Client: The target is a ComF family protein from Clostridium perfringens.

Target sequence: MEEENGIYYFSDYEPYSINGARNTRFNKVTGGYLLDLKDNKDIGVNYFTNLVINELREVENLDEFDIITIIPSSEAHMFRIGMMRLAQSIDDEFENIEFVYCLERVETVEKKANGGIRSAELEQRTIHATEIEKFQDKKVLLFDDVTTTGTSLKSCEKILIDNGAKEVVCLALAKTVNHHLISNI

Starting minibinder: QRRTVPVRRSDSRIGISVFRIARRRAKEGLLPNDVQIALRDGFLTVESGASPDEFDALMAEVERFLRENQ

The predicted pose of the binder on its target:
């Protein structure tokens, strides 16, 4: 498990496409499991559930955390079932951690995979806290499947803190590797 | 299998409850672990690759939950 800019992640993600073209570095094992998880396929959900549980067992202060929650779908009417299954399995495995659905998307935003841009203002306007009484003064593990800039995780962290969470740790199953456009001079 | 039913309120708690019903049934061997859930414009949509009998049993429990909790 690695950390960058206050976000912990379990794997690197090479996206299937970069700038409209197929990425030849796409890892069919890890990248394929992420797509399977997004599609609620057992093979993807089980792969990441086992990976995360094994890594969390090595965390020295895990017993300080009370709640796991997830970043909601970009679509207000959809549920990210694969992520909910993962979160519920963590609840099942660790007696001190409860899966609570703390964040709901109330207005659909464009998917990041389709070029949708996230800002803190957009996320805070379109995502509302719920179950607020359950996370008051609690330490929260906040999960996303794939993070790029961390904007969604950090914006949702702020929503949780502003509504009374004691502490939030941001996690993603994978972080998109950063590909710079190199100027040829 | 896919079914759309009306709901009195369209909040995430309905979706979470349906998720937990589906998960419990899957753990009991009564449903595959493939249920998709959407809550839009006062309608709940549930979708699964379950057999018709498995899916009908799931939806009977879901509709009972909706009658008792809204």
């Amino acid at each position: 498990m690695e950390e960058e800019n206050g976000i912990y992640y379990f794997s690197d993600y090479e996206p299937y496409s970069i700038n409209g073209a197929r990425n030849t570095r796409f890892n069919k094992v890890t990248g394929g499991y992420l797509l399977d998880l997004k599609d609620n396929k057992d093979i993807g959900v089980n792969y990441f559930t086992n990976l995360v549980i094994n890594e969390l067992r090595e965390v020295e202060n895990l017993d300080e955390f009370d709640i796991i929650t997830i970043i909601p779908s970009s679509e207000a009417h959809m549920f990210r079932i694969g992520m909910m299954r993962l979160a519920q399995s963590i609840d099942d495995e660790f007696e001190n951690i409860e899966f609570v659905y703390c964040l709901e998307r109330v207005e659909t935003v464009e998917k990041k995979a389709n070029g949708g841009i996230r800002s803190a203002e957009l996320e805070q306007r379109t995502i509302h806290a719920t179950e607020i009484e359950k996370f008051q003064d609690k330490k929260v593990l906040l999960f996303d499947d794939v993070t790029t800039t961390g904007t969604s995780l950090k914006s949702c962290e702020k929503i949780l803190i502003d509504n009374g969470a004691k502490e939030v740790v941001c996690l993603a199953l994978a972080k998109t590797v950063n590909h710079h456009l190199i100027s040829n001079i | 299998q896919r079914r759309t039913v009306p709901v009195r309120r369209s909040d995430s708690r309905i979706g979470i409850s349906v998720f937990r019903i589906a998960r419990r049934r899957a753990k009991e061997g009564l449903l595959p672990n493939d249920v998709q859930i959407a809550l839009r414009d006062g309608f709940l949509t549930v979708e699964s690759g379950a057999s018709p009998d498995e899916f009908d049993a799931l939806m009977a429990e879901v509709e009972r939950f909706l009658r008792e909790n809204q």

Consultant: All structures and binding changes here come from computer prediction, not from lab measurement.

Client: What does the binder mutation K27G do?

Consultant: Predicted affinity stays about the same. K27, on the binder's first helix, only grazes the target's D92, so glycine probably gives up little by losing that contact. The starting design remains the current lead.

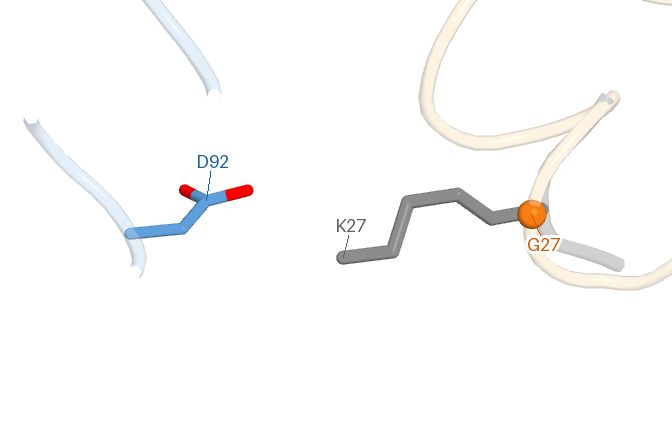
K27G beside the target's D92, with the old side chain gray, the new one orange and target residues blue. Only one of the repeated predictions is pictured each time, with dashes for its possible hydrogen bonds; the text follows the consensus of the predictions, so the two can differ.

Client: What about F19W, on the same helix?

Consultant: Predicted affinity decreases. Tryptophan lies against the same target residues as phenylalanine, I81, M84, R85 and Q88, but the binder's I37 loses contact with the target's I81. The larger ring may disturb the packing beside it.

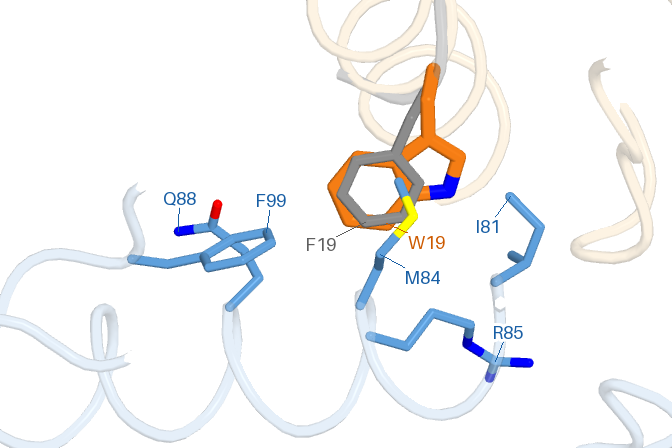
F19W with the target's I81, M84, R85, Q88 and F99.

Client: And S12G+R23G+Q36E?

Consultant: The combination lowers predicted affinity. On the helix, G12 hydrogen-bonds to the target's E104 through its backbone but lacks serine's packing against F79, Y101 and E104. G23 loses arginine's contact with the target's Q88 and its salt bridge to D92. On the binder's second strand, E36 gains a hydrogen bond to the target's N40, apparently too little to compensate.

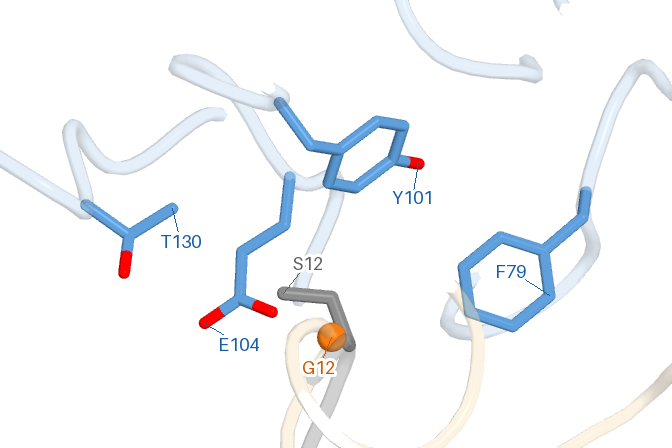
S12G with the target's F79, Y101, E104 and T130.

Client: How does I16L+R20K+L39E fare?

Consultant: Predicted affinity falls sharply. On the helix, L16 trades the target's F79, M84 and Y101 for F99, while K20 lacks arginine's hydrogen bonds to Q88 and the F99 backbone. On the strand, E39 keeps its backbone bond to the target's H77 but leaves F79. The binder's S12 and N33 also lose contacts, and no single mutation can be blamed.

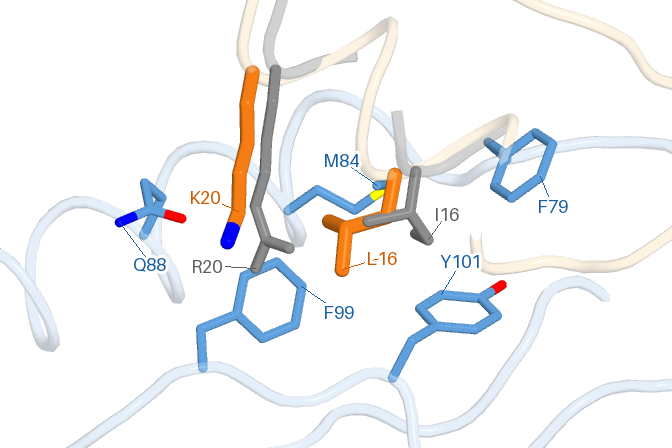
I16L and R20K with the target's F79, M84, Q88, F99 and Y101.

Client: What happens with L31V?

Consultant: There is little change in predicted affinity. Neither side chain at this binder loop position makes lasting contact with the target.

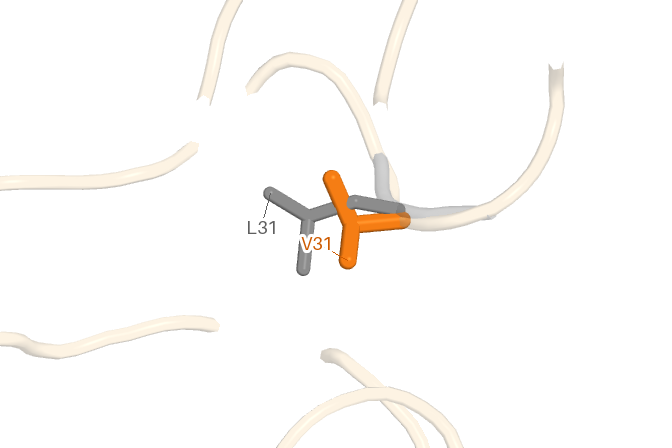
L31V, with no target residue near enough to draw.

Client: And with F19H+N33L+L39A?

Consultant: A large decrease in predicted affinity follows, and the binder has no reliable placement. In the current lead, F19 and the loop residue N33 both contact the target's R85, and L39 rests on F79. A more polar ring at 19 and a shorter side chain at 39 could weaken hydrophobic packing, but their effects cannot be separated from that of N33L.

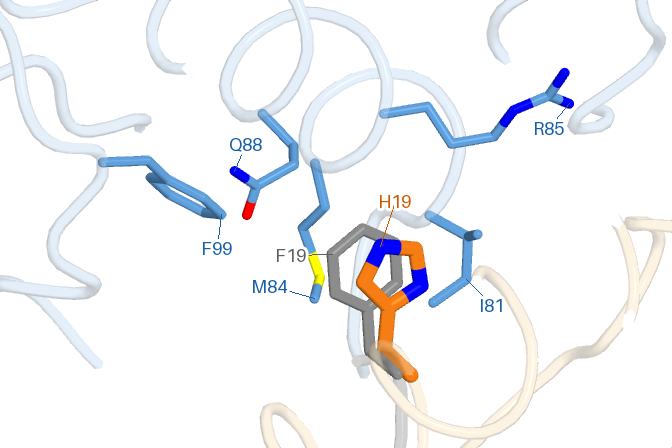
F19H with the target's I81, M84, R85, Q88 and F99.

Client: How about S12F+F19W+L39A?

Consultant: Predicted affinity decreases steeply. All three positions keep their target neighbors, but phenylalanine at 12 cannot make serine's hydrogen bond to the target's E104. The binder's I37 again loses the target's I81, as with F19W alone, so tryptophan probably accounts for part of the drop.

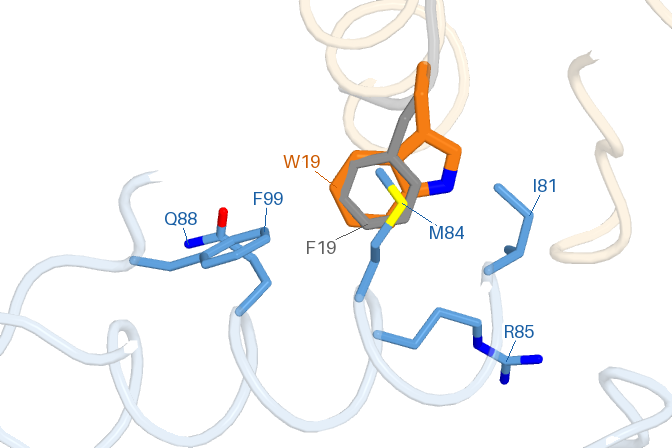
F19W with the target's I81, M84, R85, Q88 and F99.

Client: What does I37Q do?

Consultant: It greatly decreases predicted affinity, leaving the binding arrangement uncertain. I37 reaches from the binder's strand to the target's F79 and I81. A polar amide is probably a poor partner for those hydrophobic side chains.

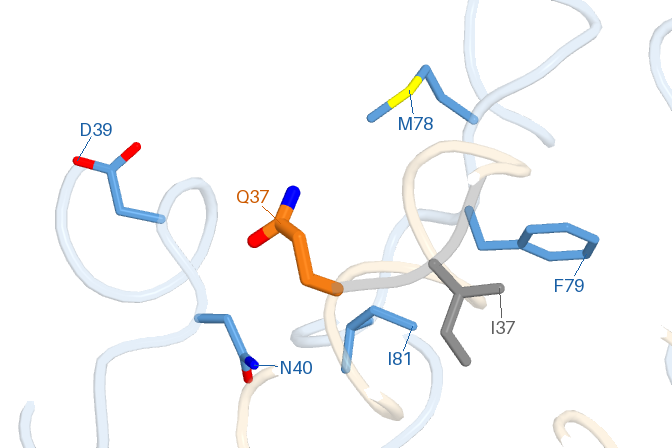
I37Q laid onto the current lead's pose, with the target's D39, N40, M78, F79 and I81.

Client: And R20E?

Consultant: Predicted affinity drops a long way. Arginine donates hydrogen bonds to the target's Q88 and the backbone of F99, whereas glutamate, shorter and unable to donate, finds no stable partner. The binder's L39 also leaves the target's F79, suggesting that R20 helps hold the wider interface in place.

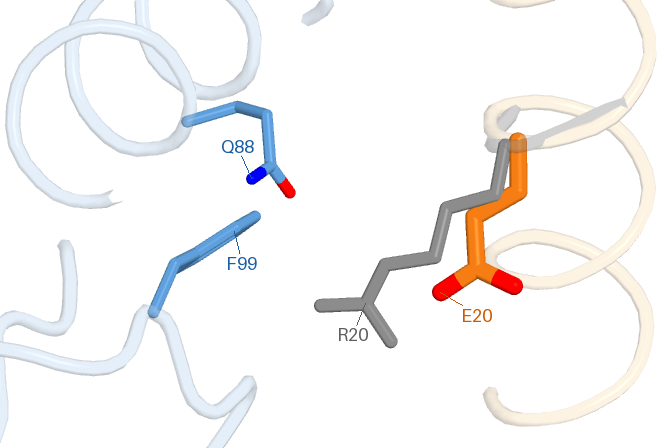
R20E with the target's Q88 and F99.

Client: What comes of R13Y+I37Y+L39M?

Consultant: Predicted affinity is much lower. Y13, on the helix, loses arginine's glancing contact with the target's E131. Y37 and M39 keep their partners, and the binder gains contacts with the target's H77 and M78. However, the binder's S12 and I16 both leave F79, and I16 leaves M84. Extra bulk on the strand may displace the helix.

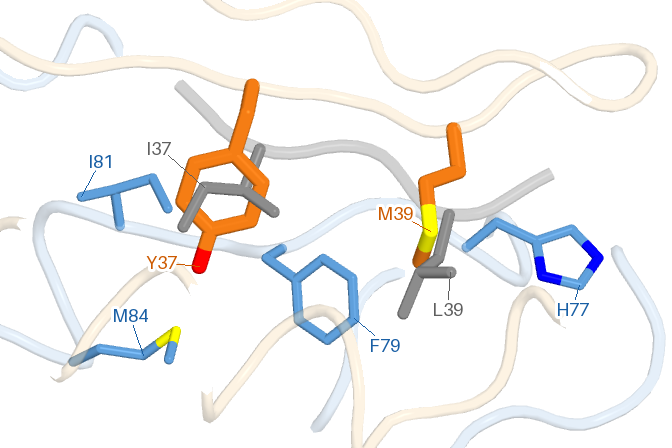
I37Y and L39M with the target's H77, F79, I81 and M84.

Client: And F19S+R23M+I37T?

Consultant: Predicted affinity decreases greatly, and no dependable complex emerges. Small polar residues replace both hydrophobic side chains that meet the target's I81, and methionine cannot form a salt bridge with its D92. The lost hydrophobic packing is a plausible cause, though this round doesn't isolate it.

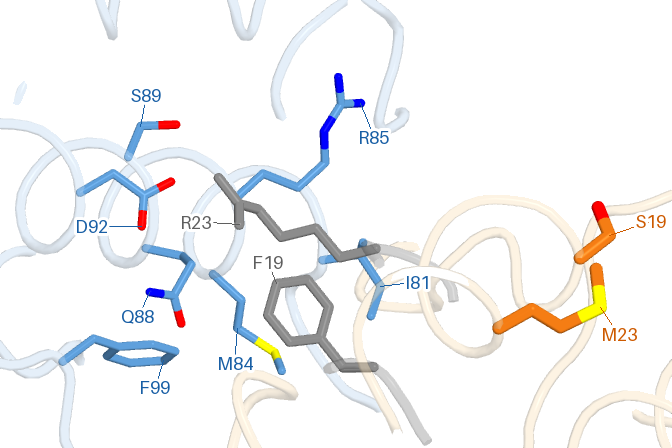
F19S and R23M laid onto the current lead's pose, with the target's I81, M84, R85, Q88, S89, D92 and F99.

Client: What about R20I+R23E+K27E?

Consultant: The result is a large fall in predicted affinity. I20 loses arginine's hydrogen bonds. E23 still touches the target's Q88 but has no salt bridge to D92, and E27 brings a negative charge close to that aspartate. Repulsion may add to the cost of losing R20.

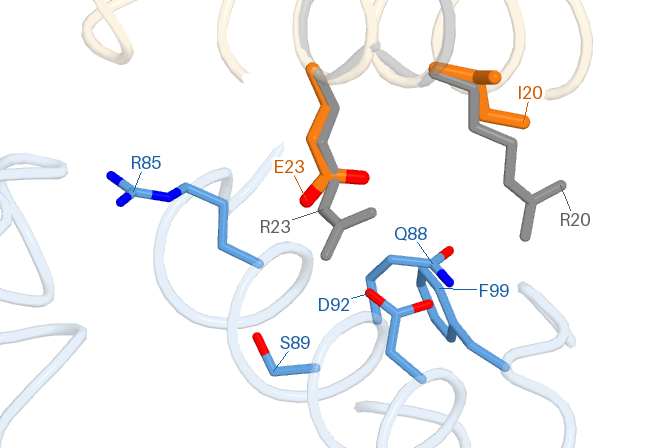
R23E and R20I with the target's R85, Q88, S89, D92 and F99.

Client: How does R13N do?

Consultant: Predicted affinity is essentially unchanged. Asparagine turns a faint contact with the target's E131 into a hydrogen bond, while the binder's S12 stops packing against the target's E104. The two may offset each other.

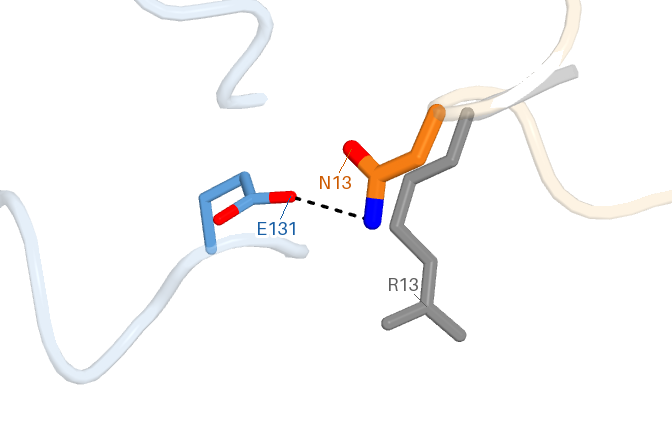
R13N with the target's E131.

Client: And R23I?

Consultant: Predicted affinity holds about level. Isoleucine gives up the target's Q88 and the D92 salt bridge, and leans on R85 instead. That salt bridge seems replaceable, and the starting design is still the current lead.

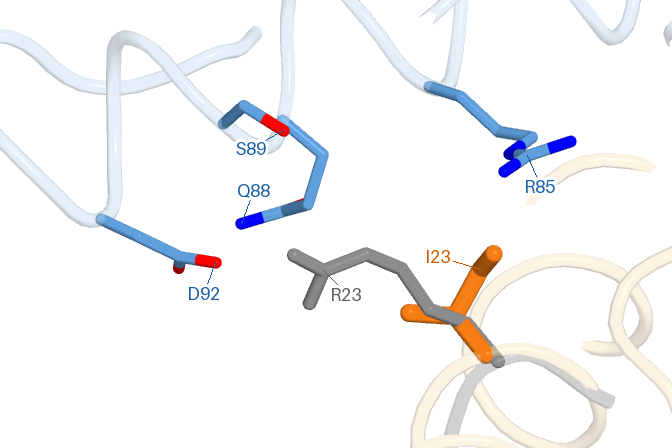
R23I with the target's R85, Q88, S89 and D92.

Client: What about R23Y?

Consultant: Predicted affinity increases, and this becomes the current lead. In place of arginine's salt bridge, tyrosine lies against the target's R85, Q88 and D92 and hydrogen-bonds to S89 and D92. A broad ring with a polar tip seems to suit this stretch of target helix. The binder's N33 also gains a backbone hydrogen bond to the target's N40.

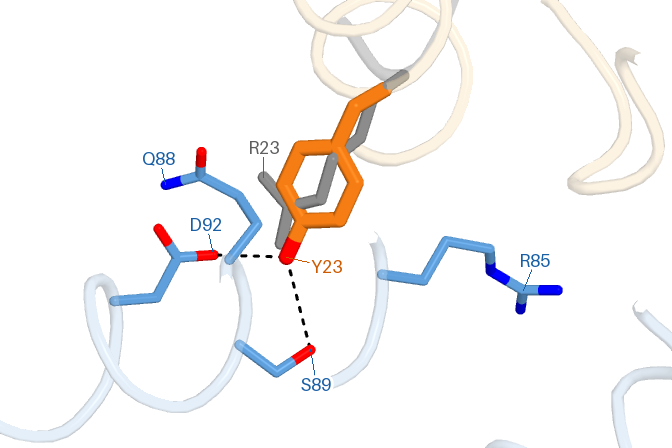
R23Y with the target's R85, Q88, S89 and D92.

Client: From there, what does S12Y+Y23R+L39N do?

Consultant: It decreases predicted affinity, so Y23 stays. Y12 reaches the target's T130 and hydrogen-bonds to E131, but loses F79 and the hydrogen bond to E104. N39 also leaves the target's F79, while keeping its backbone bond to H77. Arginine at 23 regains the salt bridge but undoes the previous round's favorable mutation, which could explain some or all of the loss.

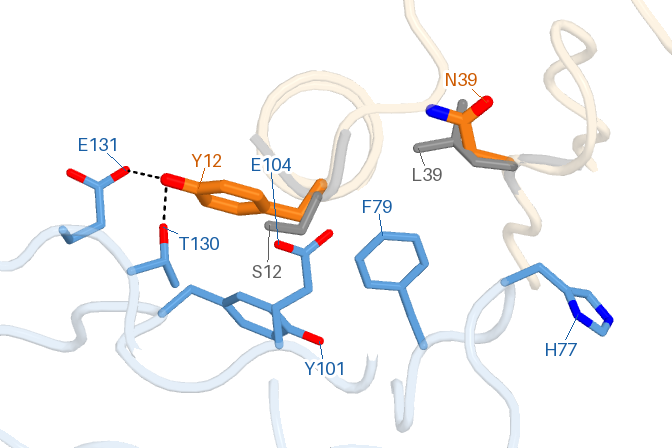
S12Y and L39N with the target's H77, F79, Y101, E104, T130 and E131.

Client: And S10I+I16V+Q36I?

Consultant: Predicted affinity increases, and all three are carried into the current lead. Binder loop position 10 has no lasting target contact before or after. V16 keeps the target's Y101 but loses F79 and M84, and I36 brushes the target's M78 where glutamine brushed N40 and I81. These contacts don't explain the gain, and no one mutation can be credited.

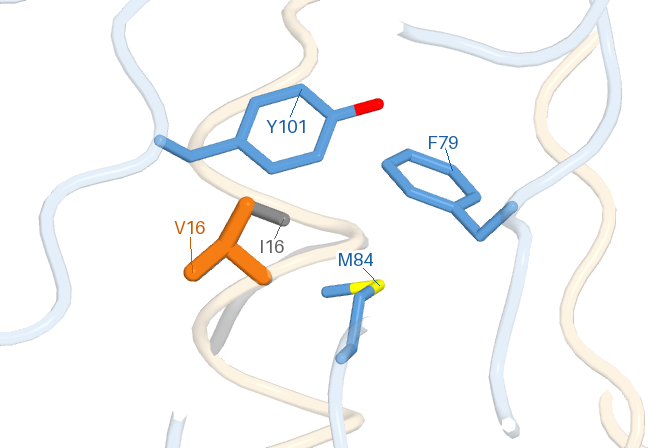
I16V with the target's F79, M84 and Y101.

Client: What about F19Y+A38V+R40F?

Consultant: Predicted affinity decreases sharply. Y19 gains a hydrogen bond to the target's R85 backbone but loses Q88. On the binder's strand, V38 packs more closely than alanine against the target's H77 and M78, and F40 touches H77 as arginine did. Meanwhile, the binder's Y23 leaves the target's R85, and I37 leaves I81. That last loss echoes F19W and suggests crowding at 19, though the strand mutations may contribute.

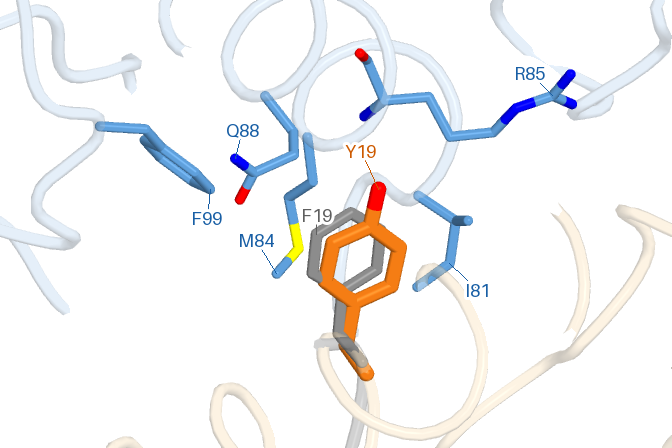
F19Y with the target's I81, M84, R85, Q88 and F99.

Client: Which design comes out best overall?

Consultant: The one carrying S10I+I16V+R23Y+Q36I. Its predicted affinity is higher than the starting design's, and its interface is modelled with confidence.

Final sequence: QRRTVPVRRIDSRIGVSVFRIAYRRAKEGLLPNDVIIALRDGFLTVESGASPDEFDALMAEVERFLRENQ

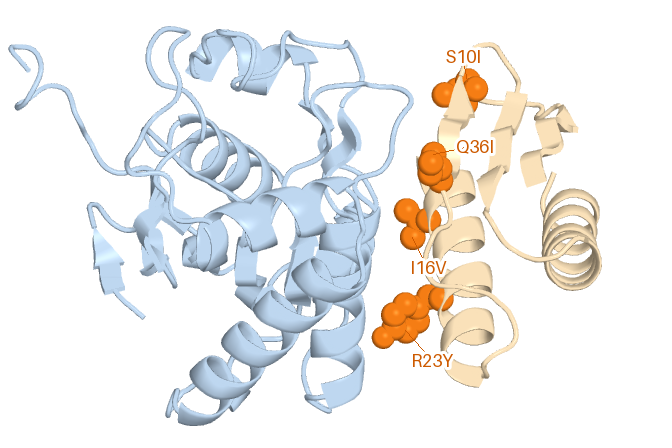
The whole final complex, with the target pale blue, the binder pale orange and side chains that differ from the start as orange spheres.

Client: So what does this target want from a binder?

Consultant: The predictions favor hydrophobic side chains that fit closely around the target's F79, I81 and M84, with phenylalanine at binder position 19 and isoleucine at 37. Beside them, they favor arginine at 20, hydrogen-bonding to the target's F99 backbone, and tyrosine at 23, combining packing with hydrogen bonds to the target's S89 and D92.

The best design also keeps the binder's S12 bonded to the target's E104, N33 against R85, and L39 on F79 with its backbone paired to H77, while valine at 16 meets Y101. The evidence for these is weaker, since they change only in combinations. Binder positions 13, 27 and 31 tolerate the single mutations tried.

The predictions argue against tryptophan at 19, glutamine at 37 and glutamate at 20. Less certainly, they discourage other substitutes at those positions and negative charge near the target's D92. A new hydrogen bond is not enough to raise predicted affinity, especially when packing is lost nearby.